The target is a thioredoxin family protein from Anaerolinea thermolimosa.

Target sequence: MNVKILGSGCASCKSMYNDVTRIVARNGWEVEVEYIQDLEKILAYGVMATPVLVVDEKVAMLGRRGSSKIERVLREAIKMQIS

Starting antibody Fv (heavy chain H:, light chain L:, each numbered sequentially; target residues take no prefix): VH: QVQLQQSGADLVRPGASVKLSCTASGFTFKSFIVHWVKQRPEQGLEWIGRIIPNSGETKYAPKFQDKATLTADTSSNTAYLQLSSLTSEDTAVYYCGRLENIPSWGQGTTLTVSS VL: DIVMTQSQKLMSTSVGDRVSITCKASQILNNSVAWYQQKPGQSPKPLIYLATERYTGVPDRFTGSGSGTDFTLTINNVQSDDLADYFCLQYQSVLRTFGAGTKLELK

Folding the sequences together gives this model.
């Protein structure tokens, strides 16, 4: 599973990235996490604001949410890959 | 417990190629991201690249793009590092492993390139 | 490429001391920084991930700190068993890079 955080470097963007990396590490998930700051790459996802959570090339979350919601989104994506 | 067993030490001539192996036990290799790292004597660690065995997707450090080829066989839980056009600069210990979240490293394979 | 610089190649210390090993990144990083210990003839051993978190089984005298470009591994109450090479790793980029390492030895 590939996870990308699209972020401008703002506080909310860094917080989402840090939440994701902590969740992945805490659960021992084999997930590659990338932080994307390139504006052209961000706009290619069709989004107008950051941060954005992208899971396997699909937008999964717009704007920073709580870490429990992030974990639920990632856990569901992992379940769908395994099944 | 996850264990990574690497192939034994190898002595090869300049200009040859070599294929080093890394076999996983204790889990399904498909859920693994396999990293390869080079360590020359009395020097630091260099990241070569990684392979995702389930898809076969690879990424290489620029220095190793024309030197290294990563492959994997999910049926035997084995990842491979092939090094081509060997020179004395390729003399090193080579590690396979997981690096960040659940790290595990093989014991290393010593490769000696000598005329 | 993100360059990780460990300016201290060799540090001499005594048992019981407090030692700080530094790592400077060529650009601002989030939390994806790890620290490894390596003893002669052994594979690298994980110490710290996410800049500050200890891996399971790592003694709490090992502490990771730092943010931005400056990252530090601190060893409190150095033991003889802590004599090793130490190196940082950044994994924010898909292209991983290691610091060159810092050797810790007894005076």
């Amino acid at each position: 599973m590939n996870v990308k955080i699209l972020g401008s470097g703002c506080a909310s963007c860094k917080s989402m990235y840090n939440d994701v990396t902590r969740i992945v590490a805490r659960n021992g998930w084999e997930v590659e996490v990338e932080y994307i700051q390139d504006l052209e790459k961000i706009l290619a996802y069709g989004v107008m604001a950051t941060p954005v959570l992208v899971v396997d090339e699909k937008v999964a979350m717009l704007g920073r949410r709580g870490s429990s919601k992030i974990e639920r989104v990632l856990r569901e994506a992992i379940k769908m890959q395994i099944s | 417990q996850v264990q990574l067993q690497q192939s034994g030490a190898d002595l090869v001539r300049p200009g040859a190629s070599v294929k080093l192996s890394c076999t996983a036990s204790g889990f399904t290799f498909k859920s693994f991201i396999v990293h390869w790292v080079k360590q020359r004597p009395e020097q630091g660690l260099e990241w070569i690249g990684r392979i995702i065995p389930n898809s076969g997707e690879t990424k290489y450090a620029p220095k190793f793009q024309d030197k290294a080829t990563l492959t994997a066989d999910t049926s035997s839980n084995t990842a491979y590092l092939q090094l081509s056009s060997l020179t004395s600069e390729d003399t090193a210990v080579y590690y396979c492993g997981r690096l960040e979240n659940i790290p595990s490293w093989g014991q290393g394979t010593t490769l000696t390139v000598s005329s | 490429d993100i360059v990780m610089t460990q300016s201290q190649k060799l540090m001499s210390t005594s048992v019981g001391d407090r030692v700080s090993i530094t790592c400077k990144a060529s650009q601002i990083l989030n939390n994806s920084v790890a620290w490894y210990q390596q003893k002669p003839g052994q594979s690298p051993k994980p110490l710290i991930y996410l800049a500050t978190e200890r891996y399971t089984g790592v003694p709490d005298r090992f502490t990771g700190s730092g943010s931005g470009t400056d990252f530090t591994l601190t060893i409190n109450n150095v033991q003889s068993d802590d004599l090793a090479d130490y190196f940082c790793l950044q994994y924010q980029s898909v292209l991983r890079t290691f610091g060159a390492g810092t050797k810790l030895e007894l005076k």

All structures and outcomes here are computed predictions, plausible but not verified by measurement.

## Round 1: H:R50→S

Relative to the starting baseline, H:R50→S makes the predicted interaction with the target much weaker. In CDR-H2, the arginine forms a salt bridge with E32 on a target strand. Serine is short and uncharged, it makes no lasting contact, and the antibody settles into a different pose. The charge pair probably helps fix the whole binding orientation. H:R50 stays.

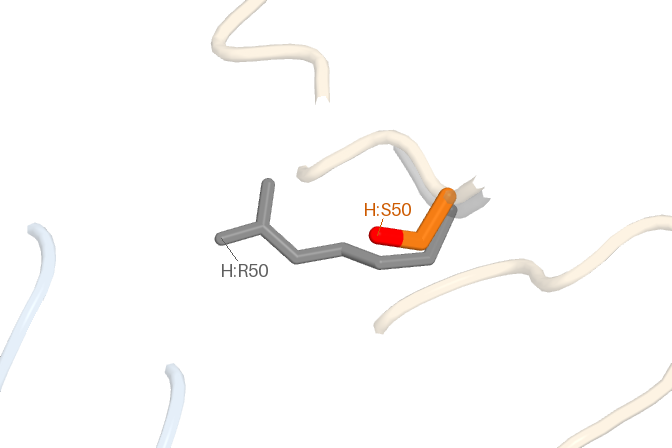
H:R50→S, with the old binder laid onto the new pose, the old side chain gray and the new one orange; target residues, blue in close-ups, are too distant to be drawn. The close-ups each come from a single predicted structure, whose polar contacts are dashed; only those that persist from model to model count as bonds in the text.

## Round 2: L:N30→Q

If L:N30→Q is applied, binding is expected to go up. This CDR-L1 asparagine rests against Y17 on a target helix. Glutamine, one methylene longer, keeps Y17 and also reaches K14 and the strand residue Y35. The broader contact seems to outweigh L:N31 losing its touch on N18. L:Q30 joins the baseline.

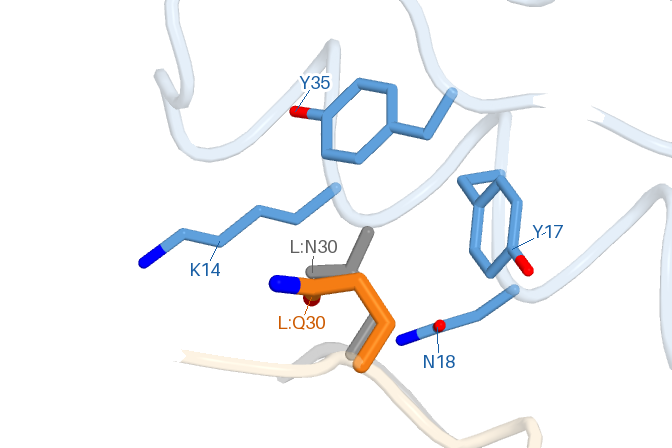
L:N30→Q beside target K14, Y17, N18 and Y35.

## Round 3: L:N31→Y

Here L:N31→Y is examined, and predicted binding is diminished by it. The asparagine, also in CDR-L1, hydrogen-bonds to T21 on the helix. Tyrosine loses that bond and only grazes N18. Its hydroxyl sits at the far end of a rigid ring, likely out of position to stand in for the short amide. The baseline is unchanged.

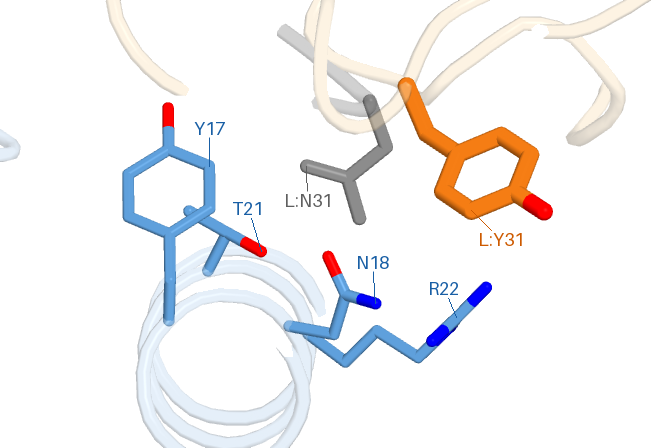
L:N31→Y with target Y17, N18, T21 and R22.

## Round 4: L:L50→Y

L:L50→Y versus the baseline: a large predicted advantage to the baseline. The CDR-L2 leucine lies against T21 and R22, and tyrosine does too. Elsewhere H:N101 gains contact with G28, but L:Q30 leaves K14 and the bond from L:N31 to T21 breaks. The ring may be shifting neighbouring CDR-L1 off its place on the helix. Leucine is retained.

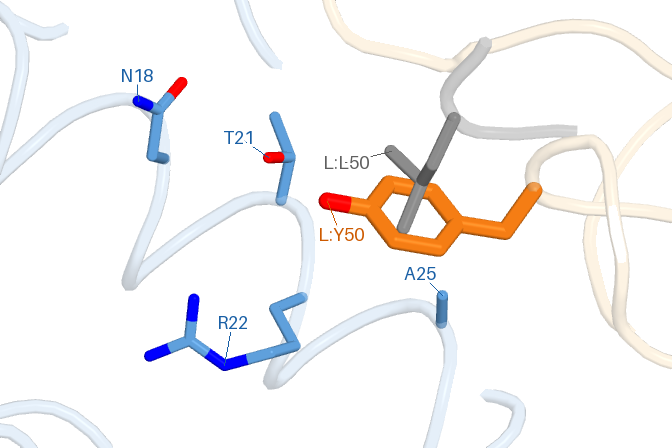
L:L50→Y near target N18, T21, R22 and A25.

## Round 5: L:N31→L

L:N31→L weakens modelled binding. Leucine is close to asparagine in size and makes contact with N18 and R22, but its side chain cannot hydrogen-bond to T21. Together with round 3, this suggests that the position needs a well-placed polar group more than added nonpolar surface. L:N31 remains.

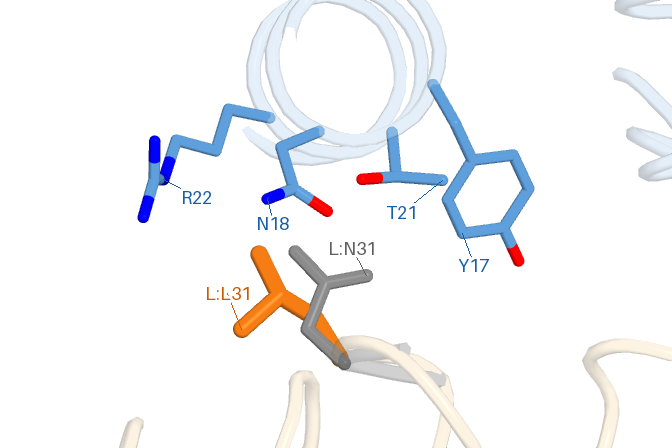
L:N31→L among target Y17, N18, T21 and R22.

## Round 6: H:F32→A

Compared with the baseline, H:F32→A makes the predicted interaction stronger. Phenylalanine and alanine at this CDR-H1 position both do little more than brush E30, and the only other change is that H:N101 loses contact with A25. The contacts do not explain the gain. H:A32 is carried forward.

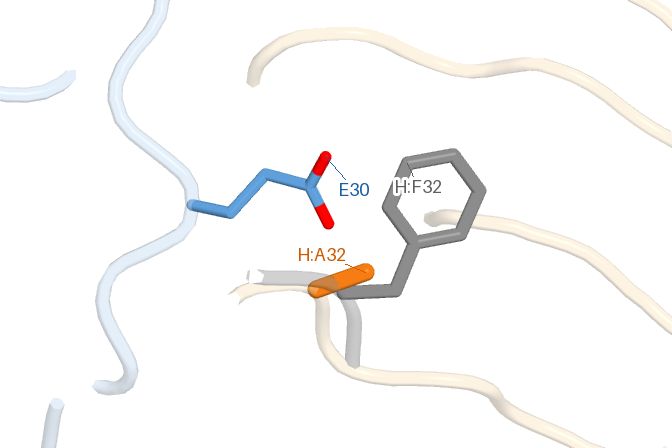
H:F32→A next to target E30.

## Round 7: L:S32→N

With L:S32→N, binding is expected to drop sharply. The CDR-L1 serine hydrogen-bonds to Y17, and asparagine preserves that link, but next door L:N31 loses its bond to T21. One reading is that the larger side chain can engage Y17 only by displacing its neighbour. Serine stays.

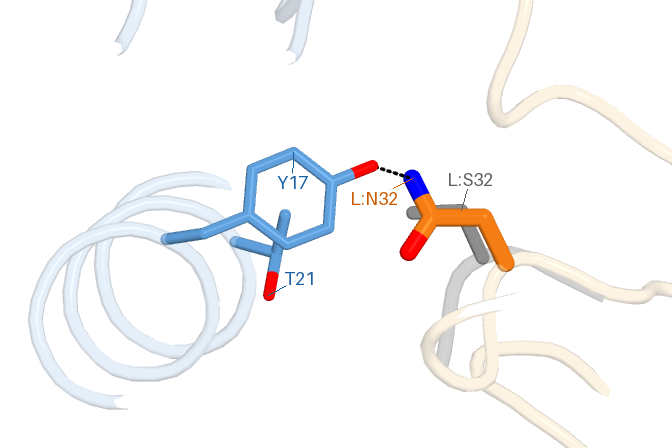
L:S32→N with target Y17 and T21.

## Round 8: H:I33→K and L:L50→H

This round examines H:I33→K together with L:L50→H. Predicted binding is greatly diminished by the pair. In the baseline, H:I33 of CDR-H1 makes a backbone hydrogen bond to E30 and sits against V31 and E32, while L:L50 covers T21, R22 and A25. The variant cannot be placed reliably on the target, so its contacts are unknown. Both replacements trade an aliphatic side chain for a polar one, and either or both could be responsible. Neither is kept.

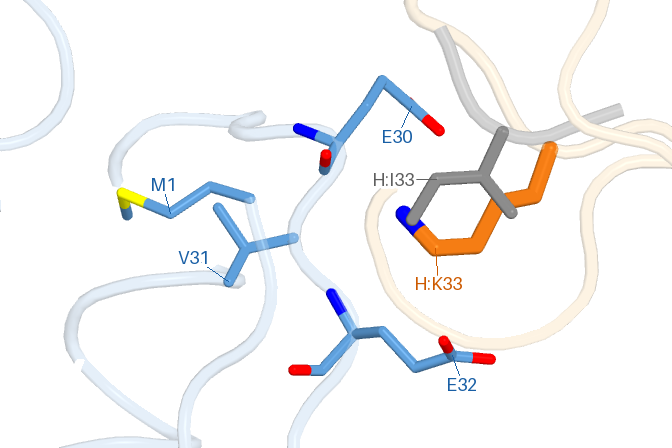
H:I33→K near target M1, E30, V31 and E32.

## Round 9: H:S31→L and L:Q30→L

H:S31→L plus L:Q30→L versus the baseline: predicted advantage to the variant. In CDR-H1, H:S31 only skims E30, whereas leucine reaches Q81 on the target's C-terminal helix. L:Q30 by now touches K14 and Y17; leucine holds both and restores Y35, and L:N31 gains a hydrogen bond to N18. Leucine plausibly suits the two tyrosine rings and the aliphatic stem of the lysine, though the credit cannot be divided between the replacements. Both enter the baseline.

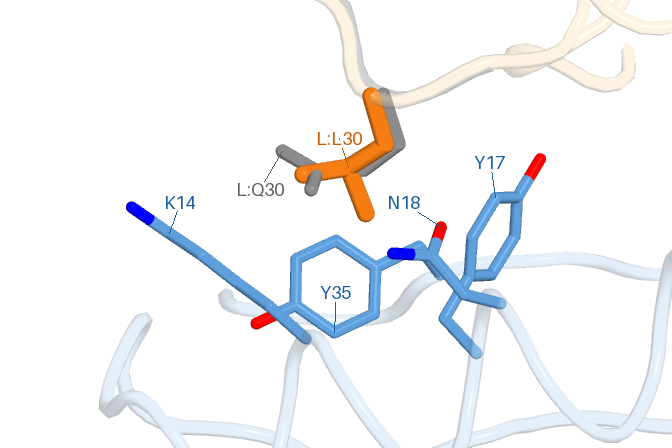
L:Q30→L beside target K14, Y17, N18 and Y35.

## Round 10: L:L50→W

L:L50→W weakens computed binding. Tryptophan keeps leucine's contacts with T21 and R22, adds N18 and forms its own hydrogen bond to T21. However, L:N31 loses its bond to that threonine, as it does with tyrosine in round 4. A ring here appears to come at the expense of CDR-L1, even when its own contacts look richer. The baseline keeps leucine.

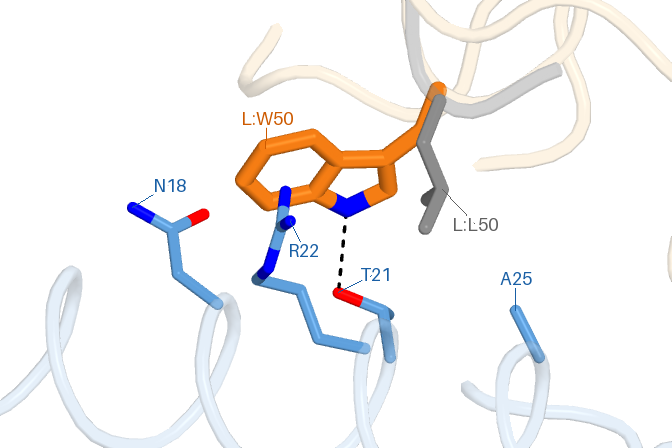
L:L50→W against target N18, T21, R22 and A25.

## Round 11: L:L30→S

Relative to the baseline, L:L30→S makes the predicted interaction weaker. Serine still touches Y17 and hydrogen-bonds to N18, but gives up K14 and Y35. L:N31 loses its own bond to N18, and L:R96 in CDR-L3 loses a salt bridge that the baseline makes with E32. A small polar residue probably leaves too much of this patch uncovered. L:L30 is retained.

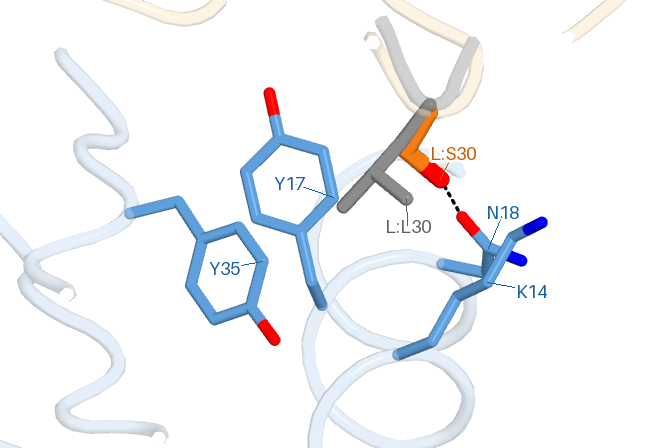
L:L30→S with target K14, Y17, N18 and Y35.

## Round 12: L:V94→D

If L:V94→D is introduced, binding is predicted to go down. This CDR-L3 valine lies against E32 and E34 on the strand. Aspartate stays in contact with E34 and makes a backbone hydrogen bond to it, but loses E32 and brings its negative charge close to that of E34. Repulsion likely costs more than the new bond returns. Valine stays.

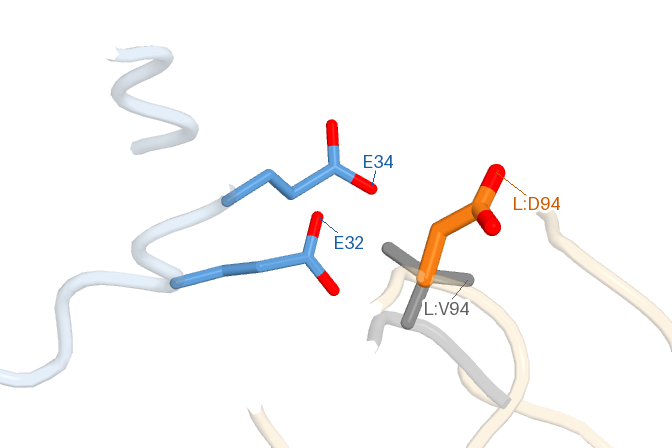
L:V94→D facing target E32 and E34.

## Round 13: H:E100→F and H:N101→H

Here H:E100→F and H:N101→H are examined together in CDR-H3, and modelled binding is diminished by them. Neither glutamate nor phenylalanine at H:100 keeps a stable contact with the target. H:N101, back against A25 in this baseline, hydrogen-bonds to the backbone of W29 in the target's loop; histidine touches V24 and A25 but lacks that bond. Its loss is a plausible cause, although an indirect effect of the phenylalanine cannot be excluded. Both replacements are dropped.

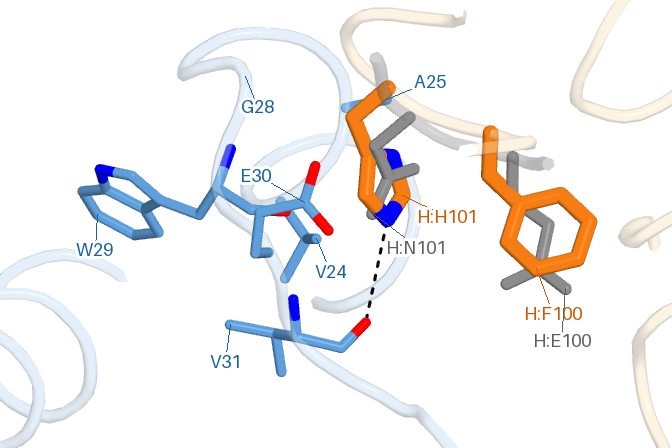
H:E100→F and H:N101→H near target V24, A25, G28, W29, E30 and V31.

## Round 14: L:L30→Y

L:L30→Y versus the baseline: roughly a tie in predicted binding. Tyrosine covers K14, Y17 and Y35 just as leucine does and adds a hydrogen bond to Y35, while L:N31 settles closer against N18. The site evidently has room for a ring, but the extra bond brings no clear benefit, perhaps because it only replaces one with water. The baseline stands.

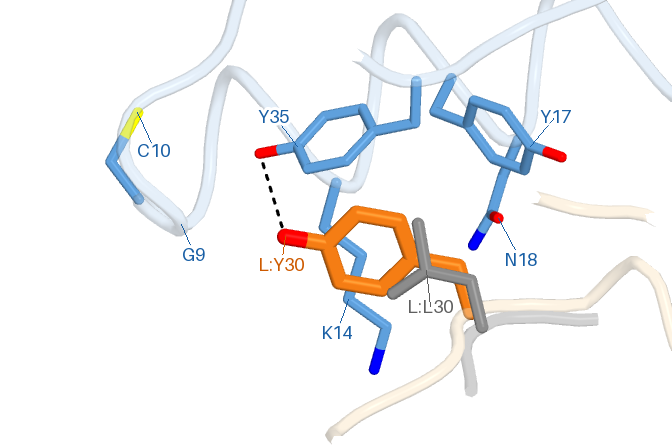
L:L30→Y with target G9, C10, K14, Y17, N18 and Y35.

## Round 15: L:L30→V

L:L30→V leaves predicted binding essentially unchanged. Although smaller than leucine, valine still spans K14, Y17 and Y35. L:S32 and L:Q92 gain contact with Y17, and L:E53 forms a salt bridge with R22, without a net improvement. Across the variants at L:30, covering this patch seems to matter more than exact side-chain shape. Leucine remains.

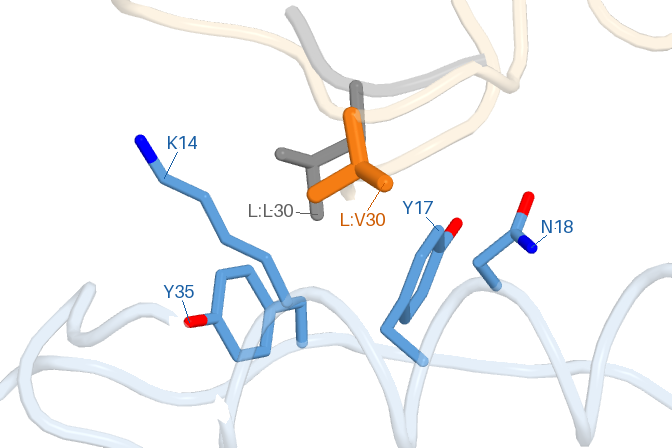
L:L30→V beside target K14, Y17, N18 and Y35.

## Round 16: H:E57→S

Against the baseline, H:E57→S makes the predicted interaction neither noticeably stronger nor weaker. This CDR-H2 position has no persistent target contact as either glutamate or serine. Removing a negative charge might seem helpful opposite an acidic strand, but this one is probably too remote to matter. H:E57 stays.

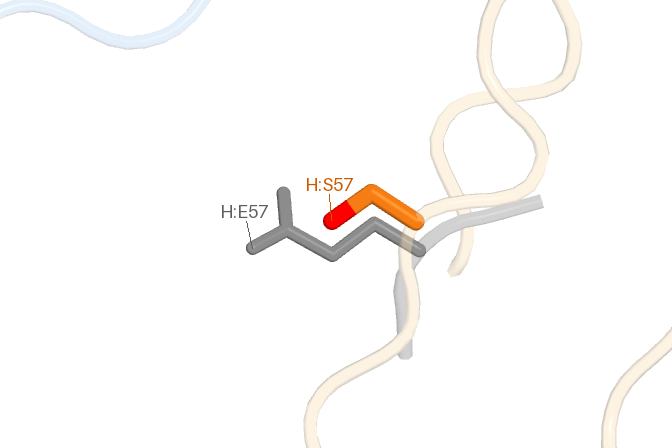
H:E57→S, with no target residue near enough to be drawn.

## Round 17: L:Y91→M

If L:Y91→M is applied, binding is expected to stay about flat. The CDR-L3 tyrosine has only a glancing contact with V33, and methionine has similarly faint ones with Y17 and V33. Elsewhere H:E100 moves against V31 and the like-charged E30, H:I102 leaves G28, and L:R96 loses its salt bridge with E32. These mostly unfavorable-looking shifts do not account for the even outcome. The replacement is not adopted.

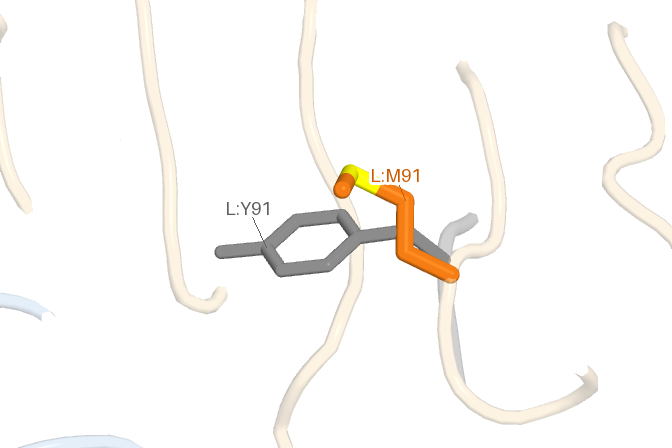
L:Y91→M, with no target residue within drawing range.

## The final design

The best design overall is the baseline from round 9, carrying H:S31→L, H:F32→A and L:N30→L, the last reached by way of glutamine. It is predicted to bind far better than the starting antibody, and its interface is modelled with confidence.

Final sequence: VH: QVQLQQSGADLVRPGASVKLSCTASGFTFKLAIVHWVKQRPEQGLEWIGRIIPNSGETKYAPKFQDKATLTADTSSNTAYLQLSSLTSEDTAVYYCGRLENIPSWGQGTTLTVSS VL: DIVMTQSQKLMSTSVGDRVSITCKASQILLNSVAWYQQKPGQSPKPLIYLATERYTGVPDRFTGSGSGTDFTLTINNVQSDDLADYFCLQYQSVLRTFGAGTKLELK

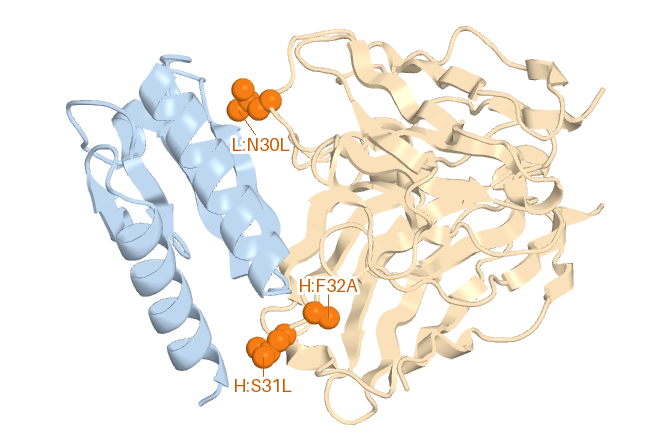
The whole final complex, with the target pale blue, the binder pale orange and the side chains that differ from the start as orange spheres.

## What this target wants

Along the acidic stretch of E30, E32 and E34, the predictions favor positive or neutral partners. H:R50 pairs with E32, and replacing it with serine is very costly. H:R98 pairs with E30 and L:R96 with E32, though neither is varied directly and the latter bridge can be lost with little net effect. Aliphatic H:I33 and L:V94 lie along the strand, where a negative charge at L:94 is best avoided.

On the helix, they favor a hydrophobic side chain at L:30 that spans K14, Y17 and nearby Y35: leucine, valine and tyrosine do about equally well, and serine falls short. Beside it belong compact hydrogen-bonding residues, L:N31 for N18 and T21 and L:S32 for Y17, with leucine rather than an aromatic ring at L:50 over T21 and R22. Every variant seen to lose the bond between L:N31 and T21 fares worse, so bulk that disturbs it is the main thing to avoid.

Around the target's loop, the favored design keeps H:N101 bonded to the W29 backbone, H:I102 against G28 and E30, and L:Y49 against A25. It also has a small residue at H:32 and leucine at H:31 reaching Q81, although the first gain is unexplained and the second replacement is never tested alone.